The target is a phage-associated protein of the BcepMu gp16 family, from Gammaproteobacteria.

Target sequence: MATATKALTAEQVKERFRAAGKTFTTWAKENGYSRNDVYRVLNGQLKANYGKAHEIAVKLGLKPAVAA

Starting minibinder sequence: GGEEEEELSKKEKKALDDFADIVGDSKKLQDLVDMFDEEMAEEAFEILKKAAKLFPKKRKKYKKLIKKIKKVMKILKLKKLLKKLLQ

Modelled complex:
């Protein structure tokens, strides 16, 4: 399964941020998330199965959003 | 005994914990460069420097983190310079 219908990898998300000239600290601030939580989600150090970590993962594209 | 706790505010202690985790858990400097802007990197540098002076038992740990963040600061400064040159 290619990336088009599946979640992005952390490296793909990082590449997108680099291309846009954005940092994850700024993104976290704009979205009201902890810098630590965002960092840990990106590096696979938080379980993103529910709650705030799941929200972060979905918004970053690491997990698919719930349909409808 | 009251040690040097008075030199780190509650806000500073929280920031120290955050930066020590992020910098300490990083496997690649690029991950830190992706995470930090110049302002955050300077904040981390100052907090880690202060912590290294205040907590002798953890000085080696904080000095290692300081070395990492100094490299990040250098990279961020270079990226900013290159961006200006390419304009």
């Amino acid at each position: 399964m290619a990336t088009a219908t599946k979640a992005l990898t952390a490296e793909q998300v990082k590449e997108r941020f680099r291309a846009a000239g954005k940092t994850f600290t700024t993104w976290a601030k704009e979205n009201g998330y902890s810098r630590n939580d965002v960092y840990r989600v990106l590096n696979g150090q938080l379980k993103a199965n529910y709650g705030k970590a799941h929200e972060i993962a979905v918004k970053l594209g690491l997990k698919p959003a719930v349909a409808a | 005994g009251g040690e040097e706790e008075e030199e780190l505010s509650k806000k500073e202690k929280k920031a120290l914990d955050d930066f020590a985790d992020i910098v300490g858990d990083s496997k690649k400097l690029q991950d830190l460069v992706d995470m930090f802007d110049e302002e955050m990197a300077e904040e981390a540098f100052e907090i880690l420097k202060k912590a290294a002076k205040l907590f002798p038992k953890k000085r080696k740990k904080y000095k290692k983190l300081i070395k990492k963040i100094k490299k990040v600061m250098k990279i961020l400064k270079l990226k900013k310079l290159l961006k200006k040159l390419l304009q």

Every structure and every judgement of binding below comes from computational prediction, not from measurement.

The first step applies A15F, D18E and F19Y to the binder's first helix and S26G to the following loop. The starting design serves as the template, the best design so far, and has no reliable placement on the target from which to read contacts. According to the structural model, the edits decrease binding. The variant is also unplaced, so no contact explains the decline.

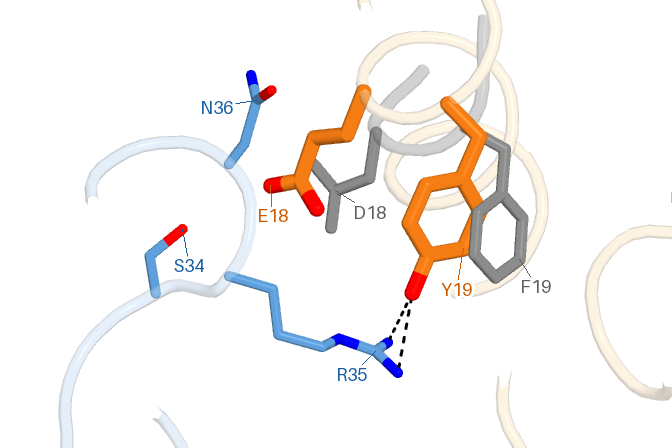
D18E and F19Y with target S34, R35 and N36; old side chains are gray, new ones orange and target residues blue. The close-ups each come from a single predicted structure, whose polar contacts are dashed; the text goes by what most predictions agree on, which may be fewer bonds.

The second step makes F19K, I22V and D25W in the same helix. Following these edits, the complex is predicted to be less stable. No dependable pose emerges, and the template stands.

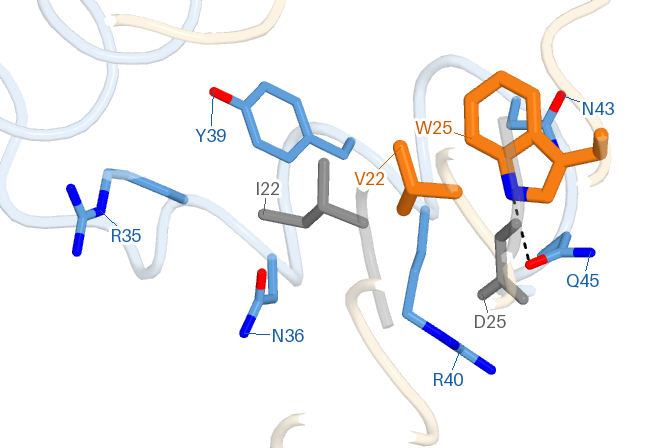
I22V and D25W with target R35, N36, Y39, R40, N43 and Q45.

Next, D18N and I22H are joined by M35Y in the second helix. With these edits, the binder is predicted to bind less avidly. Where the new side chains meet the target is uncertain, and they are dropped.

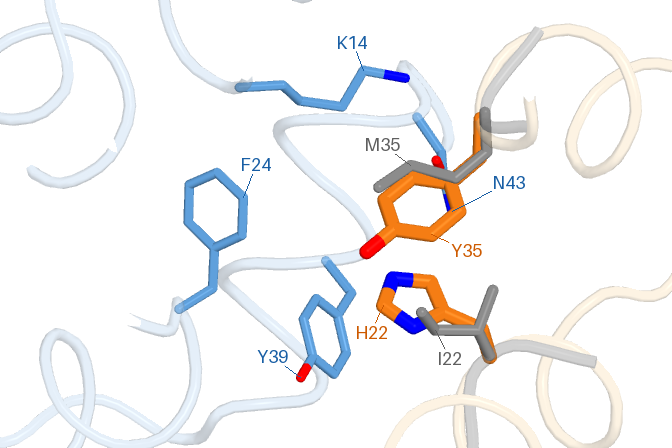
M35Y and I22H with target K14, F24, Y39 and N43, the old binder overlaid on the new pose.

The fourth step combines F19Y, D25Q and S26T with K79L in the fourth helix. Predicted binding deteriorates versus the template, again without an interpretable interface.

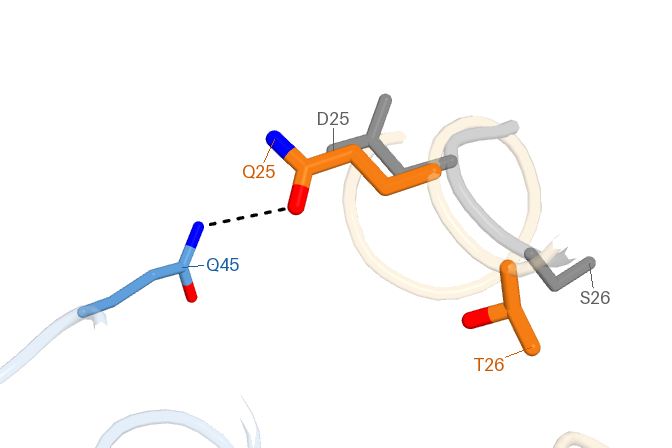
D25Q and S26T with target Q45, the old binder overlaid on the new pose.

D18H and M35I then accompany F36N, in the loop after the second helix. The model indicates decreased binding but offers no trustworthy geometry to account for it.

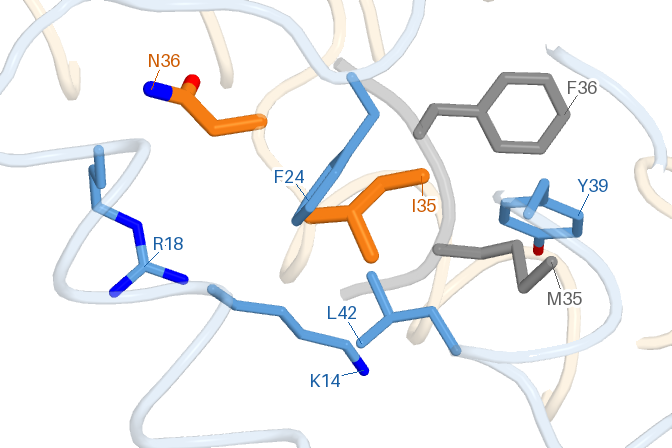
M35I and F36N with target K14, R18, F24, Y39 and L42, the old binder overlaid on the new pose.

The sixth step preserves charge, pairing D18E with the loop edits K28R and D37E. The modelled complex is less stable, and its arrangement remains unresolved.

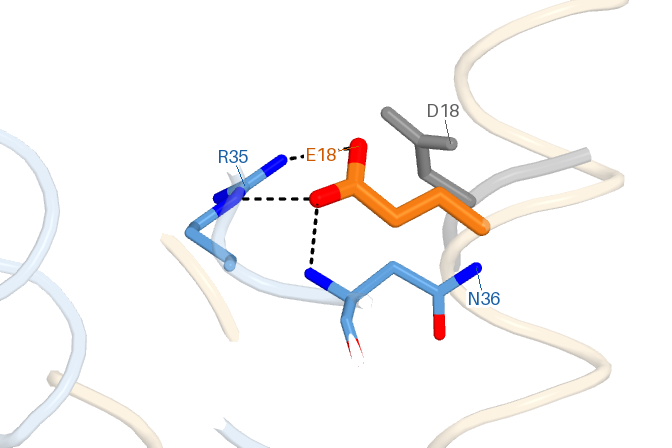
D18E with target R35 and N36.

D21N, S26A, M35K and F36W together make the binder more positive and enlarge a loop aromatic. This variant is expected to bind less avidly, and it too finds no definite site.

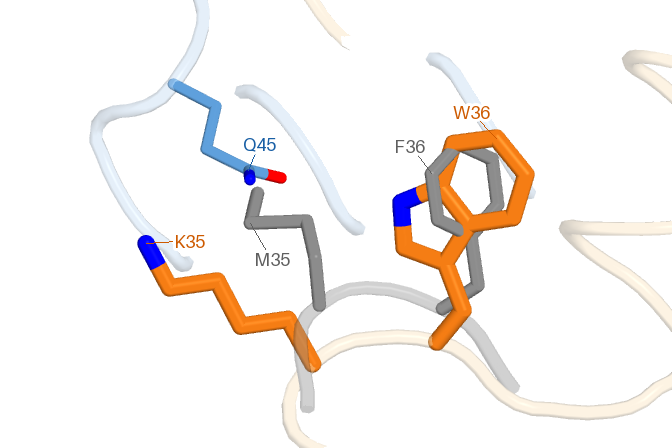
M35K and F36W with target Q45, the old binder overlaid on the new pose.

The eighth step removes two helical acids, through D18S and D34S, and makes the loop edits S26F and F36Y. Computed binding deteriorates, with no reliable contacts to say why. The starting design is still the template.

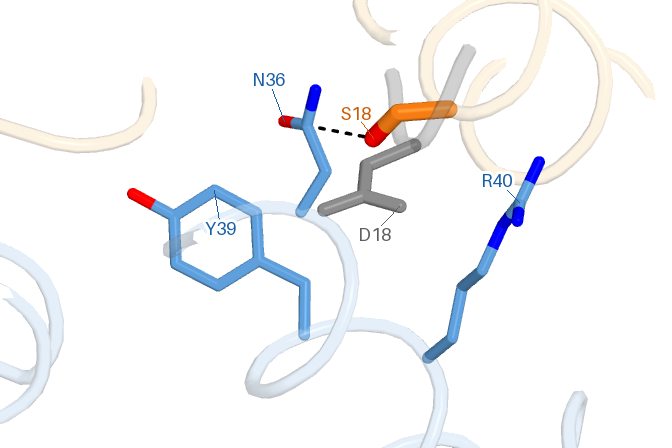
D18S with target N36, Y39 and R40, the old binder overlaid on the new pose.

The ninth step makes E3L near the N-terminus and M40E in the third helix, neither old residue having assignable contacts. According to the structural model, binding increases greatly, and the binder now takes a defined pose. Its E40 rests against target T25, hydrogen-bonds to it and forms a salt bridge with target R35, while its L3 makes no lasting contact. A carboxylate suits this hydroxyl and positive charge better than methionine does, so M40E is the likelier cause, although it is not isolated. Both edits enter the template.

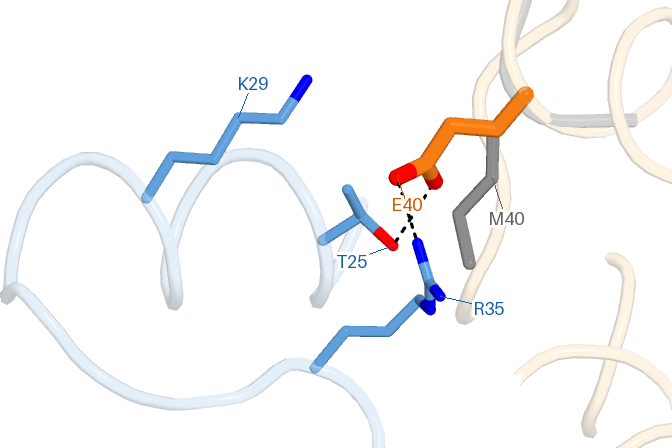
M40E with target T25, K29 and R35.

F19H, D25M, D31P and D34N follow. In the template, F19 lies against target R35, and D25 hydrogen-bonds to target Y39 and Q45 while pairing with target R40. On the second helix, D31 and D34 form salt bridges with target K14 and R18, respectively, and D34 shares a backbone hydrogen bond with target F24. Following the edits, the predicted complex is far less stable and loses its defined pose. Removing three acids from a basic surface probably contributes, and proline may distort the helix.

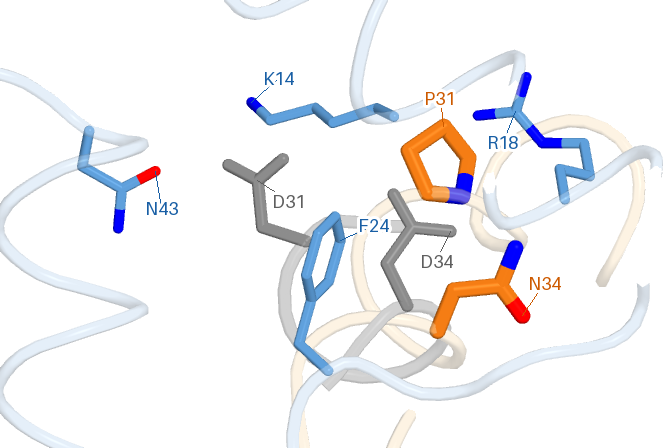
D34N and D31P with target K14, R18, F24 and N43.

The eleventh step makes D21N, D25G, S26A and K80R. Binder D21 hydrogen-bonds to target N36 and, like D25, pairs with target R40; the backbone of binder S26 bonds to target Y39, and binder K80 has no steady partner. With these edits, the binder is predicted to bind much less avidly. Its N21 keeps the bond to target N36, but both salt bridges disappear, and its G25 and A26 only graze target Y39. Losing the D25 side chain to a helix-weakening glycine is a plausible cause. The template is kept.

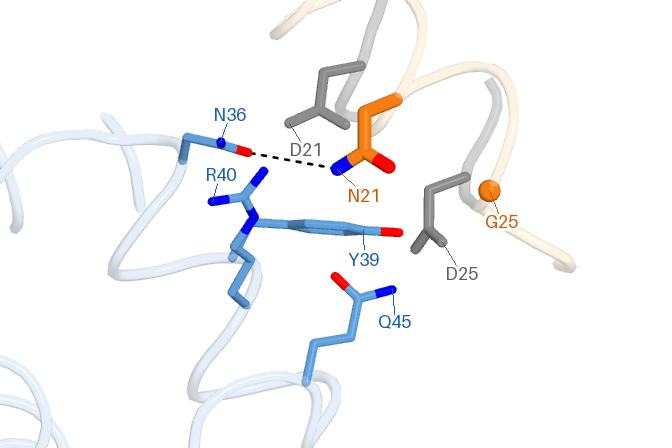
D21N and D25G with target N36, Y39, R40 and Q45.

D21N then returns with D17A and D37N. Binder D21 engages target N36 and R40, D17 in the same helix has no stable contact, and loop residue D37 brushes target T23 and T26. Predicted binding improves over the template, and all three edits are carried forward. The new N21 gives up the salt bridge but both bonds to and lies against target N36; contacts at the other two positions are unchanged. Elsewhere, binder D18 gains a salt bridge with target R35, and binder E40 trades a hydrogen bond to target T25 for one to T23. The gain may reflect this resettling, and it suggests that D21N was not the main liability in the preceding step.

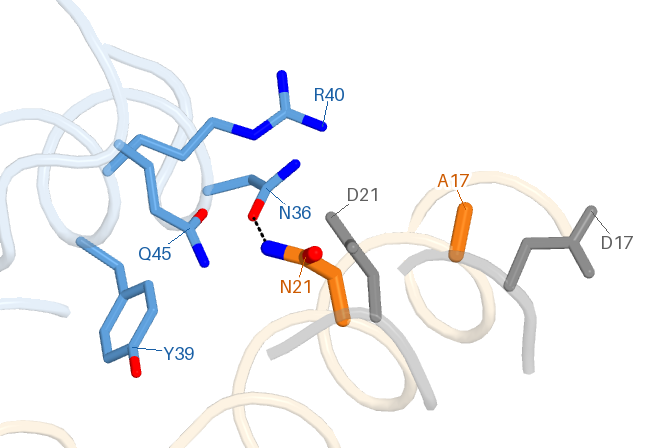
D21N and D17A with target N36, Y39, R40 and Q45.

The thirteenth step makes D18E, G24L, S26T and E40M. Binder D18 pairs with target R35, binder G24 has no regular partner, and binder S26 bonds through its backbone to target Y39. Binder E40 now hydrogen-bonds to target T23 and T26, including the T26 backbone. The model predicts a large decrease in binding, with no reliable pose. Methionine cannot reproduce the glutamate's hydrogen bonds, a likely reason, although the other edits may share responsibility.

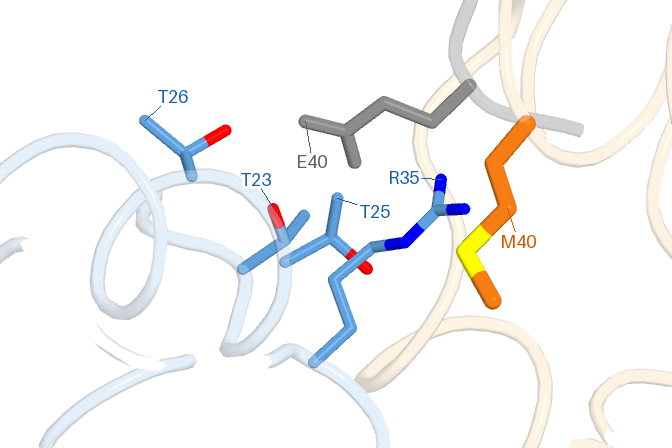
E40M with target T23, T25, T26 and R35.

F19Y, D25G and K28S are tried on the same template, where F19 leans on target R35, D25 bonds to target Y39 and Q45, and K28 lightly touches target E11. Following these edits, the computed complex is much less stable. Binder Y19 keeps its contact, S28 has no steady one, and G25 offers only a backbone bond to target Y39. The aspartate's lost hydrogen bonds again seem the best explanation.

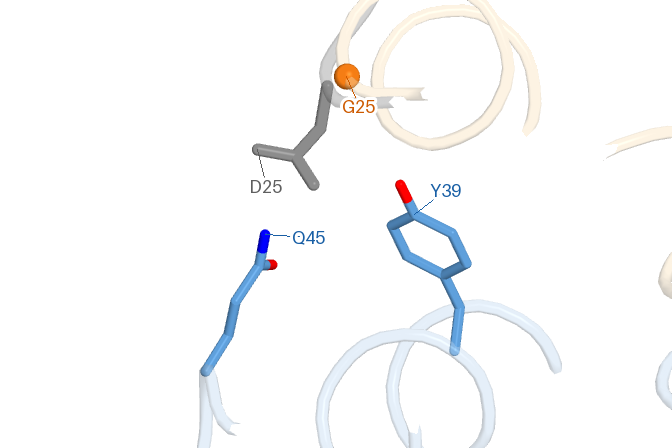
D25G with target Y39 and Q45.

The fifteenth step makes A15D, S26A, V33M and M73I. Binder A15 and V33 just reach target R35 and T23, respectively, S26 makes its backbone bond to target Y39, and M73 in the fourth helix has no consistent contact. With these edits, the binder is expected to bind more avidly, and all four join the template. Its D15 forms a salt bridge with target R35, plausibly the main gain, and its D34 now also rests against target K14. Binder A26 retains the backbone bond, which needs no serine hydroxyl, while M33 and I73 add no contacts.

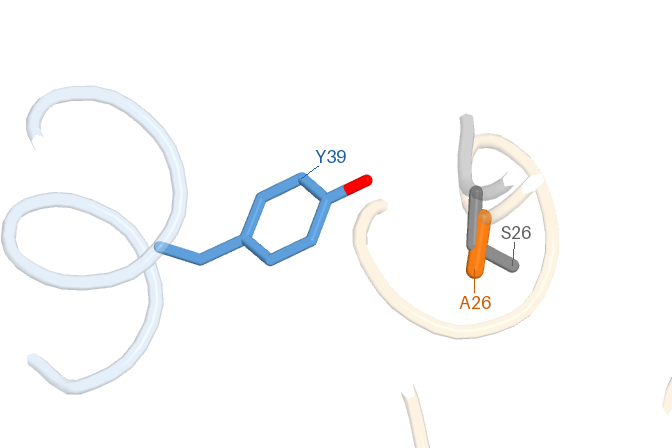
S26A with target Y39.

I22V and E40A each shorten a side chain. Binder I22 sits against target R35 and Y39, and binder E40 engages target T23, T25 and T26. Predicted binding deteriorates sharply versus the template, and the pose becomes uncertain. Alanine's side chain cannot hydrogen-bond to the threonines, and valine may pack less fully; the two effects cannot be separated.

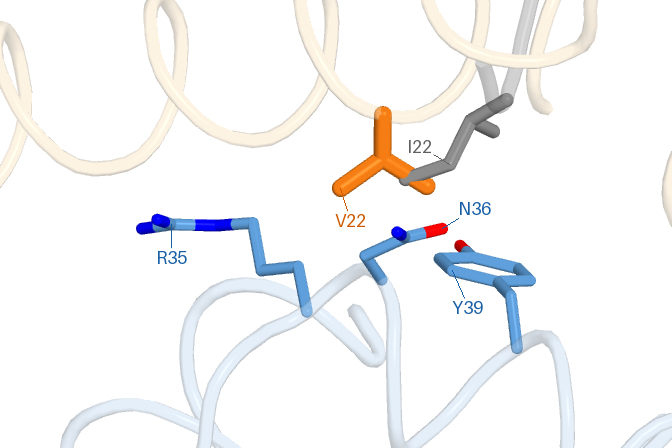
I22V with target R35, N36 and Y39.

The seventeenth step makes D25Q, A26T, N37D and E40M. Binder D25 and A26 bond to target Y39, D25 also to target Q45, and binder N37 skims the two target threonines to which E40 bonds. According to the structural model, binding decreases greatly, leaving no dependable pose. This fits the other replacements of E40, each of which also loses the pose, though always alongside other edits.

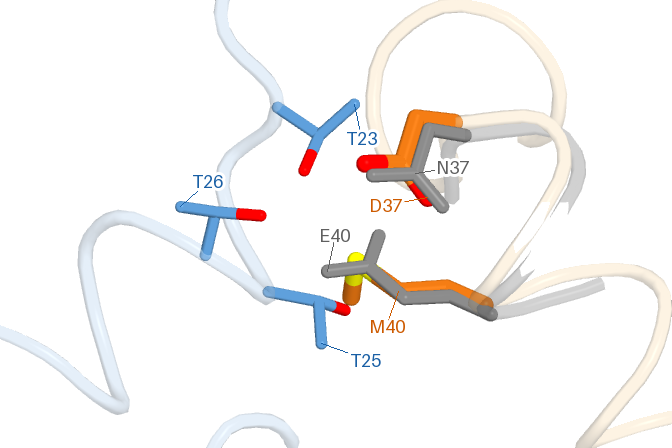
E40M and N37D with target T23, T25 and T26, the variant overlaid on the earlier design's pose.

The best design overall comes from the fifteenth step. It carries E3L, A15D, D17A, D21N, S26A, V33M, D37N, M40E and M73I, has a confidently modelled interface and is predicted to bind far better than the start.

Final sequence: GGLEEEELSKKEKKDLADFANIVGDAKKLQDLMDMFNEEEAEEAFEILKKAAKLFPKKRKKYKKLIKKIKKVIKILKLKKLLKKLLQ

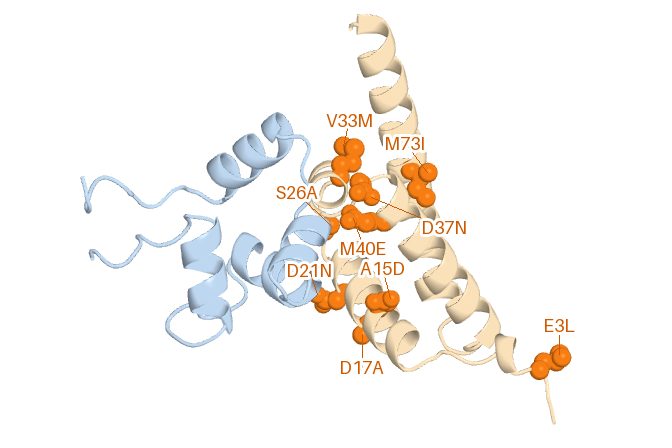
The final complex, with the target pale blue, the binder pale orange and side chains that differ from the start as orange spheres.

The predictions favor a binder that places acidic side chains against this target's basic and polar groups. The best-supported are glutamate at binder position 40, facing target T23, T25 and T26, and aspartate at position 25, facing target Y39 and Q45. Binder D15 and D18 pair with target R35, and binder D31 and D34 with target K14 and R18. Placement appears to matter more than total charge, since one improvement removes three aspartates and leaves a neutral asparagine at position 21 against target N36.

The favored interface also keeps hydrophobic side chains at binder positions 19, 22 and 35, which together cover target R35, Y39 and F24. Backbone hydrogen bonds link binder positions 34 and 35 to target F24 and T25, and a small residue at position 26 to target Y39. Although every step combines edits, the predictions argue against a nonpolar residue at binder position 40, glycine at 25, and stripping the acids from the second helix or putting proline in it.